Mutations in a nanobody against a winged helix-turn-helix regulator

The target is a winged helix-turn-helix transcriptional regulator from Gemmatimonadota, possibly one domain of a larger protein. The site spans helices, strands and connecting loops, and is rich in charged side chains, with some exposed leucines and glycines among them.

Target sequence: MSGVPVESESPHVKETARMLRCLGHPVRLCILDLLERRGELTVGEIHDALDLEQAAASQHLNLMRDRGILARRKEGVNAYYRIGDDRALKVLACIRSGQP

Starting nanobody, 122 residues: EVQLQASGGGLVQAGGSLRLSCAASGSIFDNYLMAWYRQSPGKERELVAKSKKDYIFYADSVKGRFTISNDAAKNTVDLQMNSLKPEDTAVYYCNAYKLSRGYRDDDGNSVWGQGTQVTVSS

In silico complex, binder last:
């Protein structure tokens, strides 16, 4: 009679799990931490700060935007990324509160 | 639509204090991440502090010296700056960002106020 919990099937839980799977990557956590500290940055600023190839940084940023974690705005020829999801701020707070 | 007006800048000696205020023309407390940024001549704009109801973040360079606070009665976000140093000299800008889930290519989620000059002399 016991099956998969009904809450694990909900669209909200599935969407949240997808977001958390995206954050389960060291580079993407570093991007999140960097953007929390800096507010908003271009792809160039991010790949320089994290010592990444620009194409790799772009791929991570696009994935994080597609998952609703980051927001992008255009200013001239530059695209700026920032944290756009309240849940991402809460994840960072949880990670920091577990540090020694 | 939110519009922002920053004020409170001025000239102060090192070790002194200033209080900046960012007045908003609409409700800013439930859906907006409020922030202060600063920009020194020849440098990139940098985050100073940001806040919403259950979240506050400070840049390492200002921790312990600056306090960001919200005043619901005045609909303002204030930045109390203590123990000021010459390197705090900059134009200070307030920002309101609407946090939402969905497509995030809309520049209308972010609003900037005009800057206010802070000059710290030794």
């Amino acid at each position: 009679m016991s099956g998969v919990p009904v809450e694990s099937e909900s669209p909200h839980v599935k969407e949240t799990a997808r977001m958390l799977r995206c954050l389960g990557h060291p580079v993407r956590l570093c991007i999140l931490d960097l953007l929390e500290r800096r507010g908003e940055l271009t792809v160039g600023e991010i790949h320089d700060a994290l010592d990444l190839e620009q194409a790799a940084a772009s791929q991570h940023l696009n994935l994080m935007r597609d998952r609703g974690i980051l927001a992008r705005r255009k200013e001239g020829v530059n695209a700026y990324y920032r944290i756009g999801d309240d849940r991402a701020l809460k994840v960072l707070a949880c990670i920091r509160s577990g540090q020694p | 639509e939110v519009q922002l007006q920053a004020s409170g800048g001025g000239l102060v000696q090192a070790g002194g204090s200033l209080r900046l205020s960012c007045a908003a023309s609409g409700s800013i407390f439930d859906n907006y991440l409020m922030a202060w940024y600063r920009q020194s001549p020849g440098k990139e704009r940098e985050l100073v502090a940001k806040s919403k109801k259950d979240y506050i973040f400070y840049a390492d360079s200002v921790k312990g010296r600056f306090t960001i606070s919200n005043d619901a009665a005045k609909n303002t976000v204030d930045l109390q700056m203590n123990s000021l140093k010459p390197e705090d000299t900059a134009v200070y800008y307030c920002n309101a960002y609407k946090l939402s889930r969905g497509y995030r290519d809309d520049d209308g989620n972010s609003v900037w106020g005009q800057g206010t000059q802070v000059t710290v002399s030794s």

The structures and outcomes reported here all come from computation and have not been checked by experiment. Numbering is sequential along each chain and follows no antibody scheme. Every mutation is in the nanobody, and each mutant is compared with the parent, meaning the best design so far.

Initially, the nanobody's CDR2 lies against target Glu36, Arg37, Asp86 and Leu89, while CDR3 reaches target Arg65, Arg72, Arg82 and the stretch from Gly84 to Arg87. The framework touches target Arg37 to Gly39.

1. Asn95 to Asp, Leu99 to Val and Asp105 to Asn, all in CDR3, leave predicted binding about the same. Position 95 gives up its hydrogen bond to target Arg82, and position 105 trades salt bridges with target Arg65 and Arg72 for packing on Ala71. Valine keeps the leucine's contacts with target Gly84 and Asp86. The lost polar contacts seem dispensable or compensated, and the parent is kept.

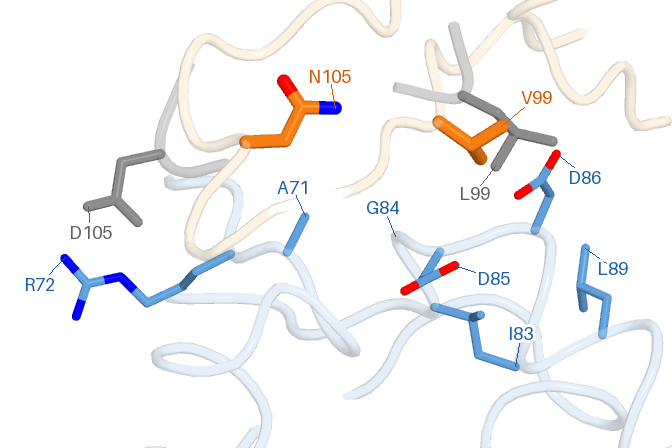
Leu99 to Val and Asp105 to Asn near target Ala71, Arg72, Gly84 and Asp86, with old side chains gray, new ones orange and target residues blue. Each close-up shows one of several predicted models, with close polar atoms joined by dashes; the text counts only contacts that most of the models share.

2. With Tyr55 to Val and Phe57 to Asn in CDR2, plus Ser110 to Arg in CDR3, predicted binding is much weaker. No reliable pose emerges. In the parent, Tyr55 hydrogen-bonds to target Glu36 and packs on Leu89, while Phe57 covers target Glu36 and Arg37. Removing both rings may cost too much packing, and the new arginine could be repelled by target Arg82.

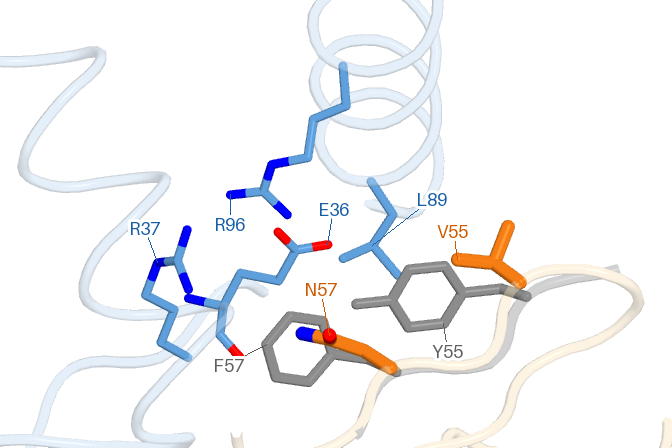
Tyr55 to Val and Phe57 to Asn, overlaid on the parent's pose near target Glu36, Arg37 and Leu89.

3. Arg101 to Gly and Arg104 to Asn, in CDR3, make little difference to predicted binding. Arg101 lies against the like-charged target Arg87, and Arg104 touches target Gly68 and pairs with the Arg72 backbone. Neither replacement holds a steady contact. Relief of repulsion might offset these losses, but the pose also changes, which clouds the comparison. The parent stays.

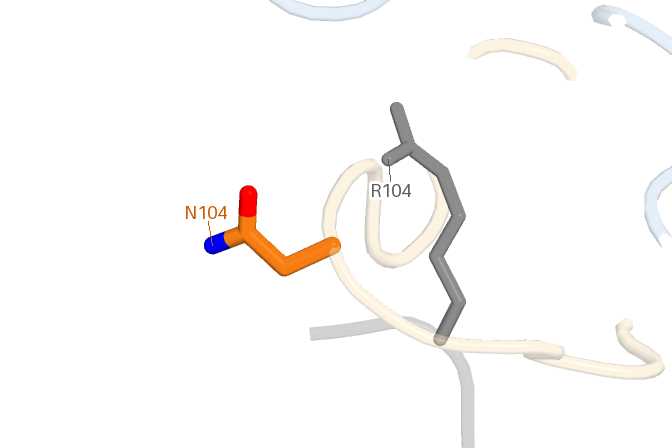
Arg104 to Asn, with the parent overlaid on the mutant's pose and no target residue close enough to draw.

4. The mutant with Leu99 to Phe and Arg101 to Tyr is predicted to bind far more weakly. Its placement on the target is uncertain. Leu99 rests on target Gly84 and Asp86, close to the main chain, where a rigid ring may not fit. The tyrosine beside target Arg87 could also contribute.

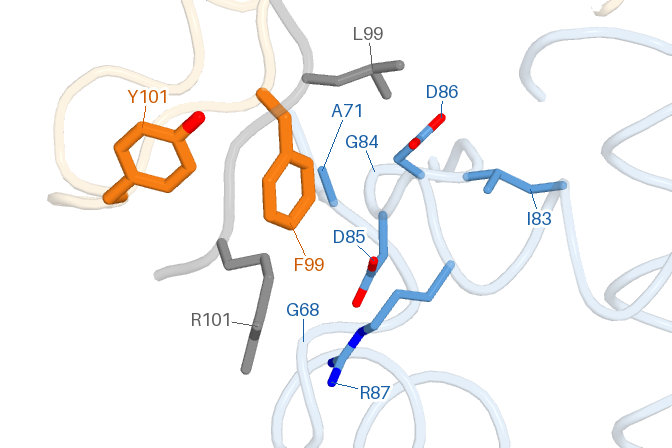
Leu99 to Phe and Arg101 to Tyr, overlaid on the parent's pose near target Gly84, Asp86 and Arg87.

5. Asn95 to Gln with Arg101 to Glu gives weaker predicted binding. There is no dependable pose to inspect. Glutamate might seem a good partner for target Arg87, but the acidic Asp85 and Asp86 are also nearby. Glutamine may disturb the hydrogen bond to target Arg82, although mutant 1 loses that bond without a net penalty.

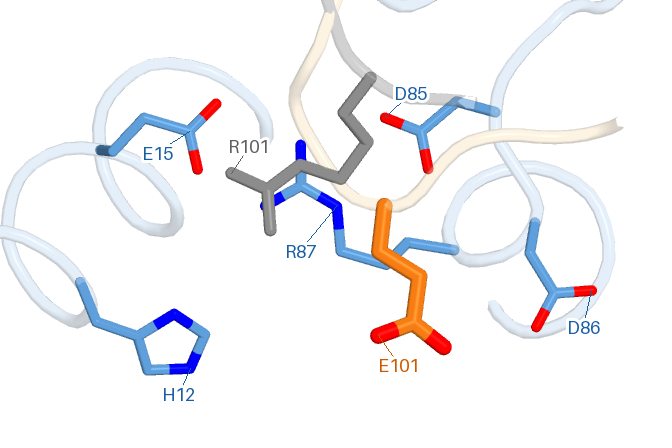
Arg101 to Glu, overlaid on the parent's pose near target Asp85, Asp86 and Arg87.

6. Phe57 to His and Leu99 to Gln yield what is expected to be a much weaker binder. The model cannot place it with confidence. Both mutations make a packing residue more polar, one over target Glu36 and Arg37 and the other over Gly84 and Asp86. Even this charged surface may need nonpolar cover.

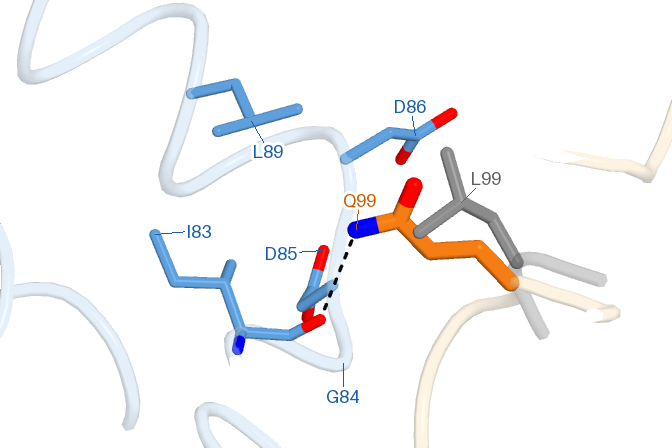
Leu99 to Gln near target Gly84, Asp86 and Leu89.

7. Phe57 to Tyr, Tyr97 to Ser and Asp106 to Gly strengthen predicted binding. The ring at 57 moves from target Glu36 and Arg37 to Arg96. Ser97 still packs on target Arg82 but no longer reaches Gly84, and position 106 remains marginal. The framework gains contacts with target Arg38 while losing that of Leu47, and Glu44 leaves the like-charged target Glu45. Smaller CDR3 side chains may let the nanobody settle differently, though no single mutation can be credited. This mutant becomes the parent.

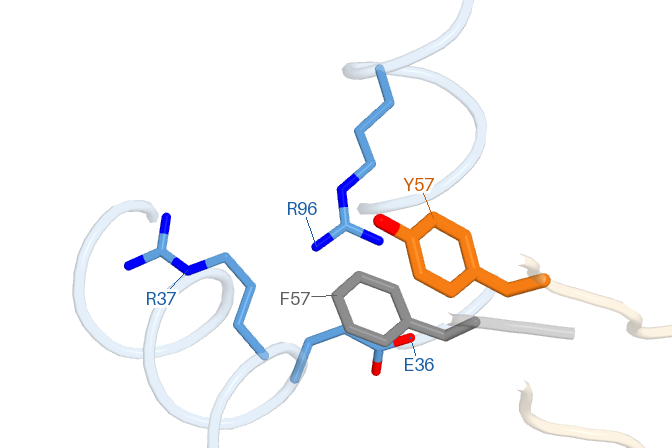
Phe57 to Tyr near target Glu36, Arg37 and Arg96.

8. After Gly102 to Phe and Arg104 to Tyr in CDR3, predicted binding is far weaker. No convincing complex forms in the model. Arg104 has no steady contact to lose in this parent, while Gly102 grazes target Gly68, Asp85 and their neighbors. The rings could crowd the interface, or the loop may need the flexibility of glycine.

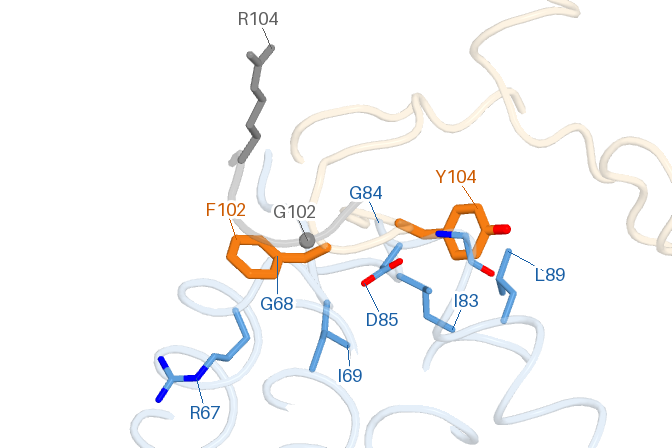
Gly102 to Phe and Arg104 to Tyr, overlaid on the parent's pose near target Arg67, Gly68 and Asp85.

9. Lys50 to Phe in CDR2, with Leu99 to Met, is predicted to bind much more weakly. The pose is unresolved. Phenylalanine cannot reproduce the salt bridge from Lys50 to target Glu36, and the longer methionine may fit less well than leucine against target Gly84, Asp86 and Leu89.

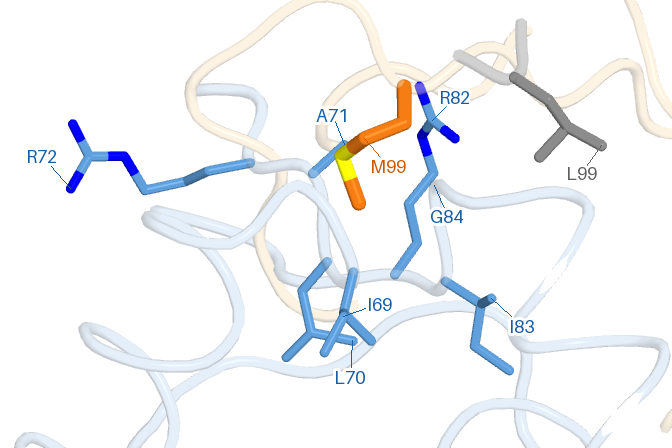
Leu99 to Met, overlaid on the parent's pose near target Arg82, Ile83 and Gly84.

10. Tyr55 to Gly and Tyr103 to Lys leave predicted binding essentially unchanged. Glycine loses the hydrogen bond to target Glu36 and the packing on Leu89, and Lys103 only brushes target Gly68. Other contacts go too, including that of Tyr57 with target Arg96. In possible compensation, the nanobody's Gly102 backbone bonds to target Asp85 and its Arg104 forms a salt bridge with target Asp66. The parent is retained.

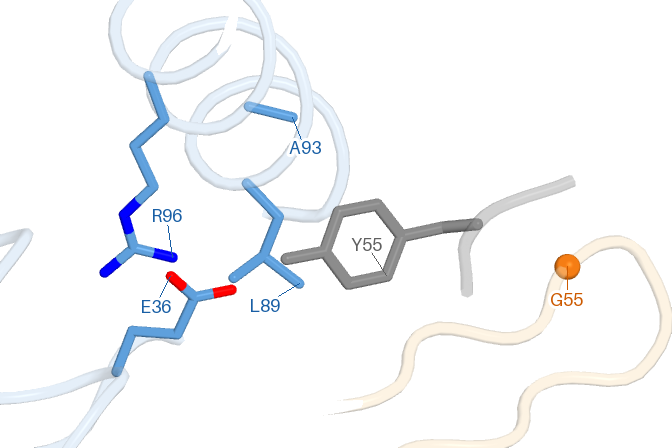
Tyr55 to Gly near target Glu36, Leu89 and Ala93.

11. Tyr55 to Asp with Leu99 to Phe is expected to make a far weaker binder. No pose can be trusted. Since glycine is tolerated at 55 in mutant 10, loss of the ring alone is an unlikely explanation. Aspartate would bring negative charge toward target Glu36, and Phe99 repeats the possible crowding of mutant 4.

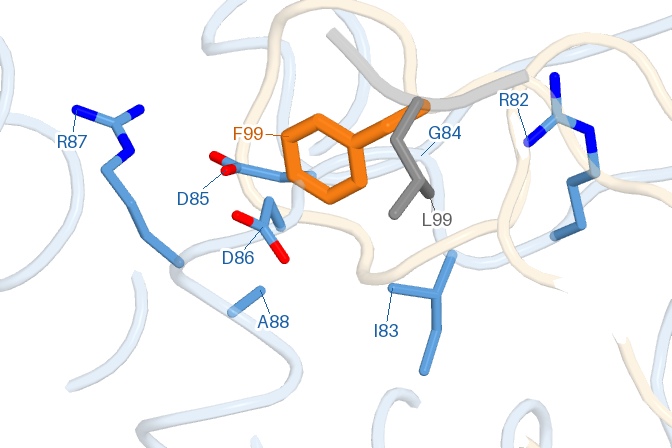
Leu99 to Phe, overlaid on the parent's pose near target Gly84, Asp85 and Asp86.

12. For Tyr55 to His and Ser97 to Arg, predicted binding is much weaker. The model finds no settled arrangement. Histidine is too short to copy the tyrosine's bond to target Glu36, but the arginine is at least as suspect, since it puts a positive charge where serine packs on target Arg82.

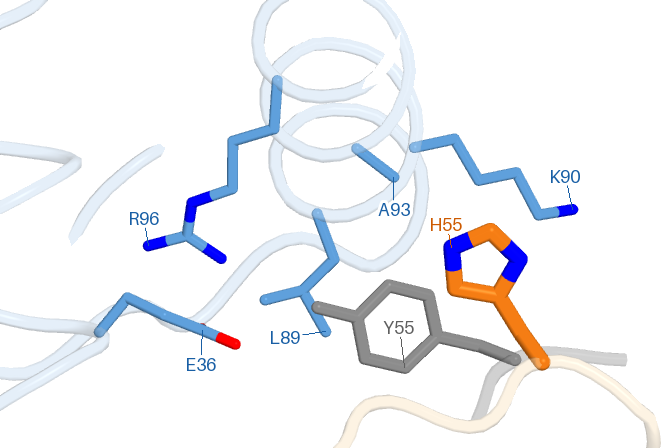
Tyr55 to His, overlaid on the parent's pose near target Glu36, Leu89 and Arg96.

13. The mutant with Leu99 to Val and Ser110 to Thr is predicted to bind more tightly. Valine stays on target Gly84 and Asp86 but lets go of Leu89. Ser110 hydrogen-bonds to target Glu40 and packs on Arg82, whereas threonine bonds to Arg82 and packs on Arg73. The nanobody's Lys50 regains a bond to the target Glu36 backbone, although Glu44 returns toward target Glu45. Compact, branched side chains may suit this surface, but Val99 brings no net gain in mutant 1 and neither mutation is tested alone. Both are carried forward.

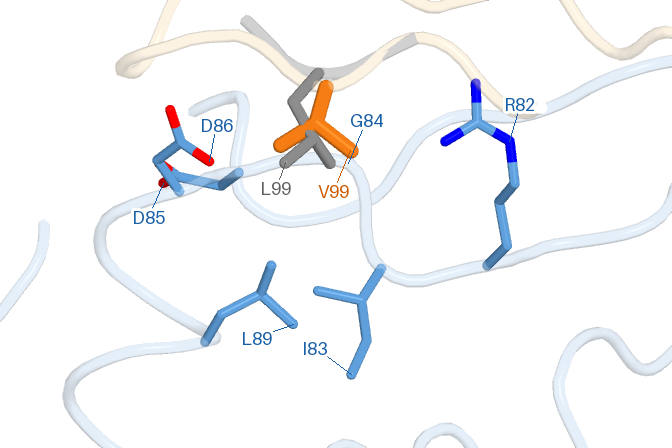
Leu99 to Val near target Gly84, Asp86 and Leu89.

14. Arg104 to Ile, Gly106 to Glu and Asp107 to Asn weaken predicted binding. In this parent, Arg104 forms a salt bridge with target Asp66, the Gly106 backbone bonds to target Arg82, and Asp107 pairs with target Arg65 and bonds to the Arg72 backbone. The replacements keep faint contacts at most, so the loss of this polar network is the likely cause.

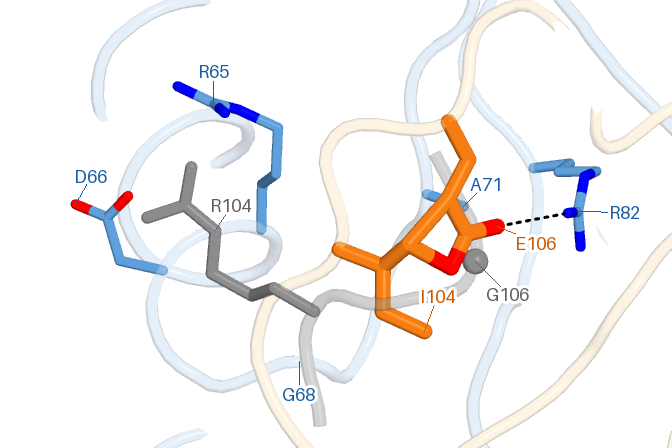
Arg104 to Ile and Gly106 to Glu near target Arg65, Asp66 and Arg82.

15. With Leu33 to Trp in CDR1 and Arg104 to Tyr, the nanobody is predicted to bind far more weakly. Its position is poorly defined. Leu33 only grazes target Leu89, but there may be no room for tryptophan. Tyr104, also present in mutant 8, cannot form the salt bridge with target Asp66.

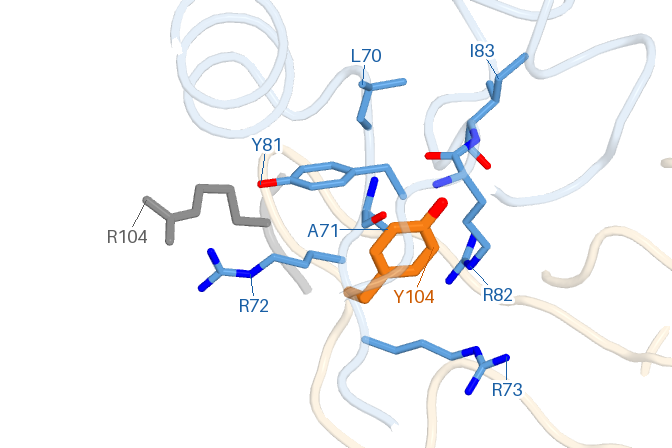
Arg104 to Tyr, overlaid on the parent's pose near target Ala71, Arg72 and Arg73.

16. Lys52 to Tyr in CDR2 and Ser100 to Tyr in CDR3 give a mutant expected to be a stronger binder. Tyr52 replaces a salt bridge to target Asp86 with a hydrogen bond and adds packing on Leu89, while the nanobody's Lys53 takes over the salt bridge. Tyr100 keeps the serine's backbone bonds to target Gly84 and Asp86. The nanobody's Leu33 and Tyr55 gain packing on target Leu89 and Leu92, respectively. Fuller burial of these leucines plausibly outweighs the lost bridge from Asp107 to target Arg65. This mutant is the new parent.

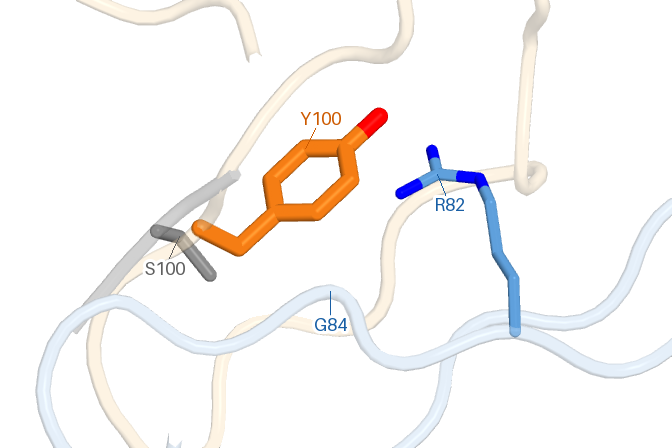
Ser100 to Tyr near target Arg82 and Gly84.

17. Tyr103 to Leu and Asp107 to Asn make predicted binding much weaker. The pose changes, yet both positions touch the target only lightly before and after, so their contacts do not explain the result.

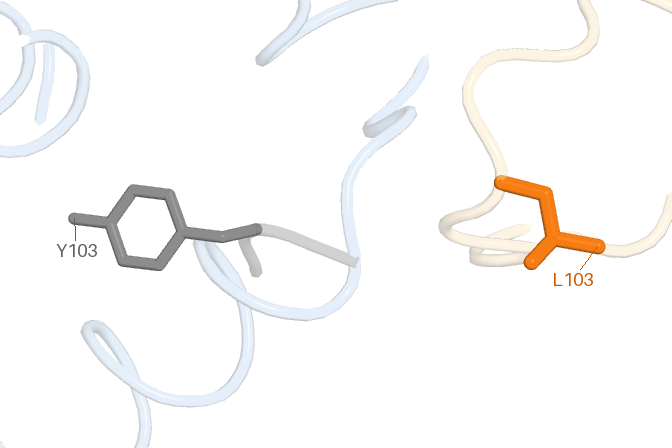
Tyr103 to Leu, with the parent overlaid on the mutant's pose and no target residue close enough to draw.

18. Gly102 to Leu with Asp105 to Gln is predicted to bind far more weakly. No credible pose is found. Asp105 has no steady target contact, whereas the Gly102 backbone bonds to target Asp85. As in mutant 8, a bulky side chain at 102 may disrupt the loop's close approach.

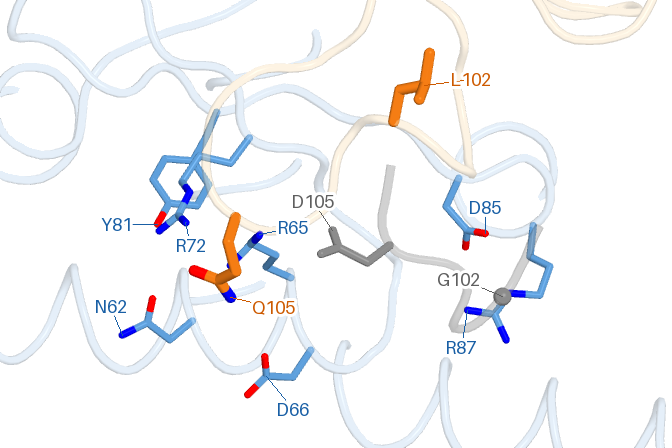
Gly102 to Leu and Asp105 to Gln, overlaid on the parent's pose near target Arg65, Asp66 and Asp85.

The best design overall is mutant 16, which carries Tyr52, Tyr57, Ser97, Val99, Tyr100, Gly106 and Thr110. It is predicted to bind much more tightly than the starting nanobody, with moderate confidence in the modelled interface.

Final sequence: EVQLQASGGGLVQAGGSLRLSCAASGSIFDNYLMAWYRQSPGKERELVAKSYKDYIYYADSVKGRFTISNDAAKNTVDLQMNSLKPEDTAVYYCNASKVYRGYRDGDGNTVWGQGTQVTVSS

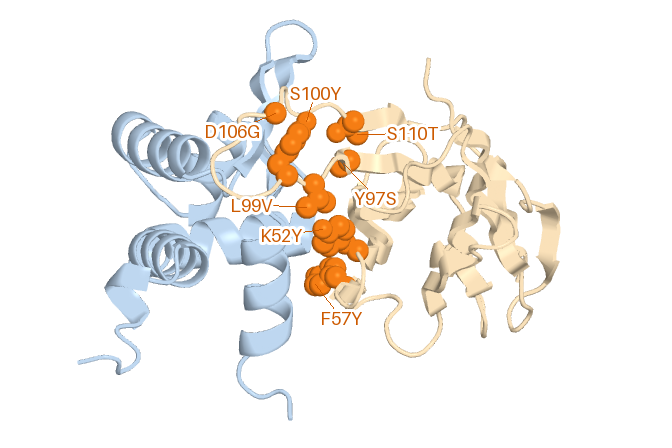
The final complex, with the target pale blue, the nanobody pale orange and side chains that differ from the start as orange spheres.

Against this target, the predictions favor aromatic packing combined with hydrogen bonds. In CDR2, Tyr52 and Tyr55 bond to target Asp86 and Glu36, respectively, and cover the helix bearing Leu89, though the ring at 55 is not indispensable. Position 57 suits phenylalanine or tyrosine over target Glu36 and Arg37. Lys50, Lys53 and Arg101 supply positive charge near target Glu36 and Asp86.

CDR3 binds largely through its backbone in the model: Tyr100 to target Gly84 and Asp86, Gly102 to Asp85, Gly108 to Arg72, and Lys98 and Asn109 to Arg82. The favored side chains are small at 97 and 110, valine or leucine at 99, and glycine at 102 and 106. The predictions disfavor phenylalanine, methionine or glutamine at 99, bulk at 102, tyrosine at 104, asparagine at 107, arginine facing target Arg82 and acid facing target Glu36. Because every mutant combines mutations, these preferences remain inferences.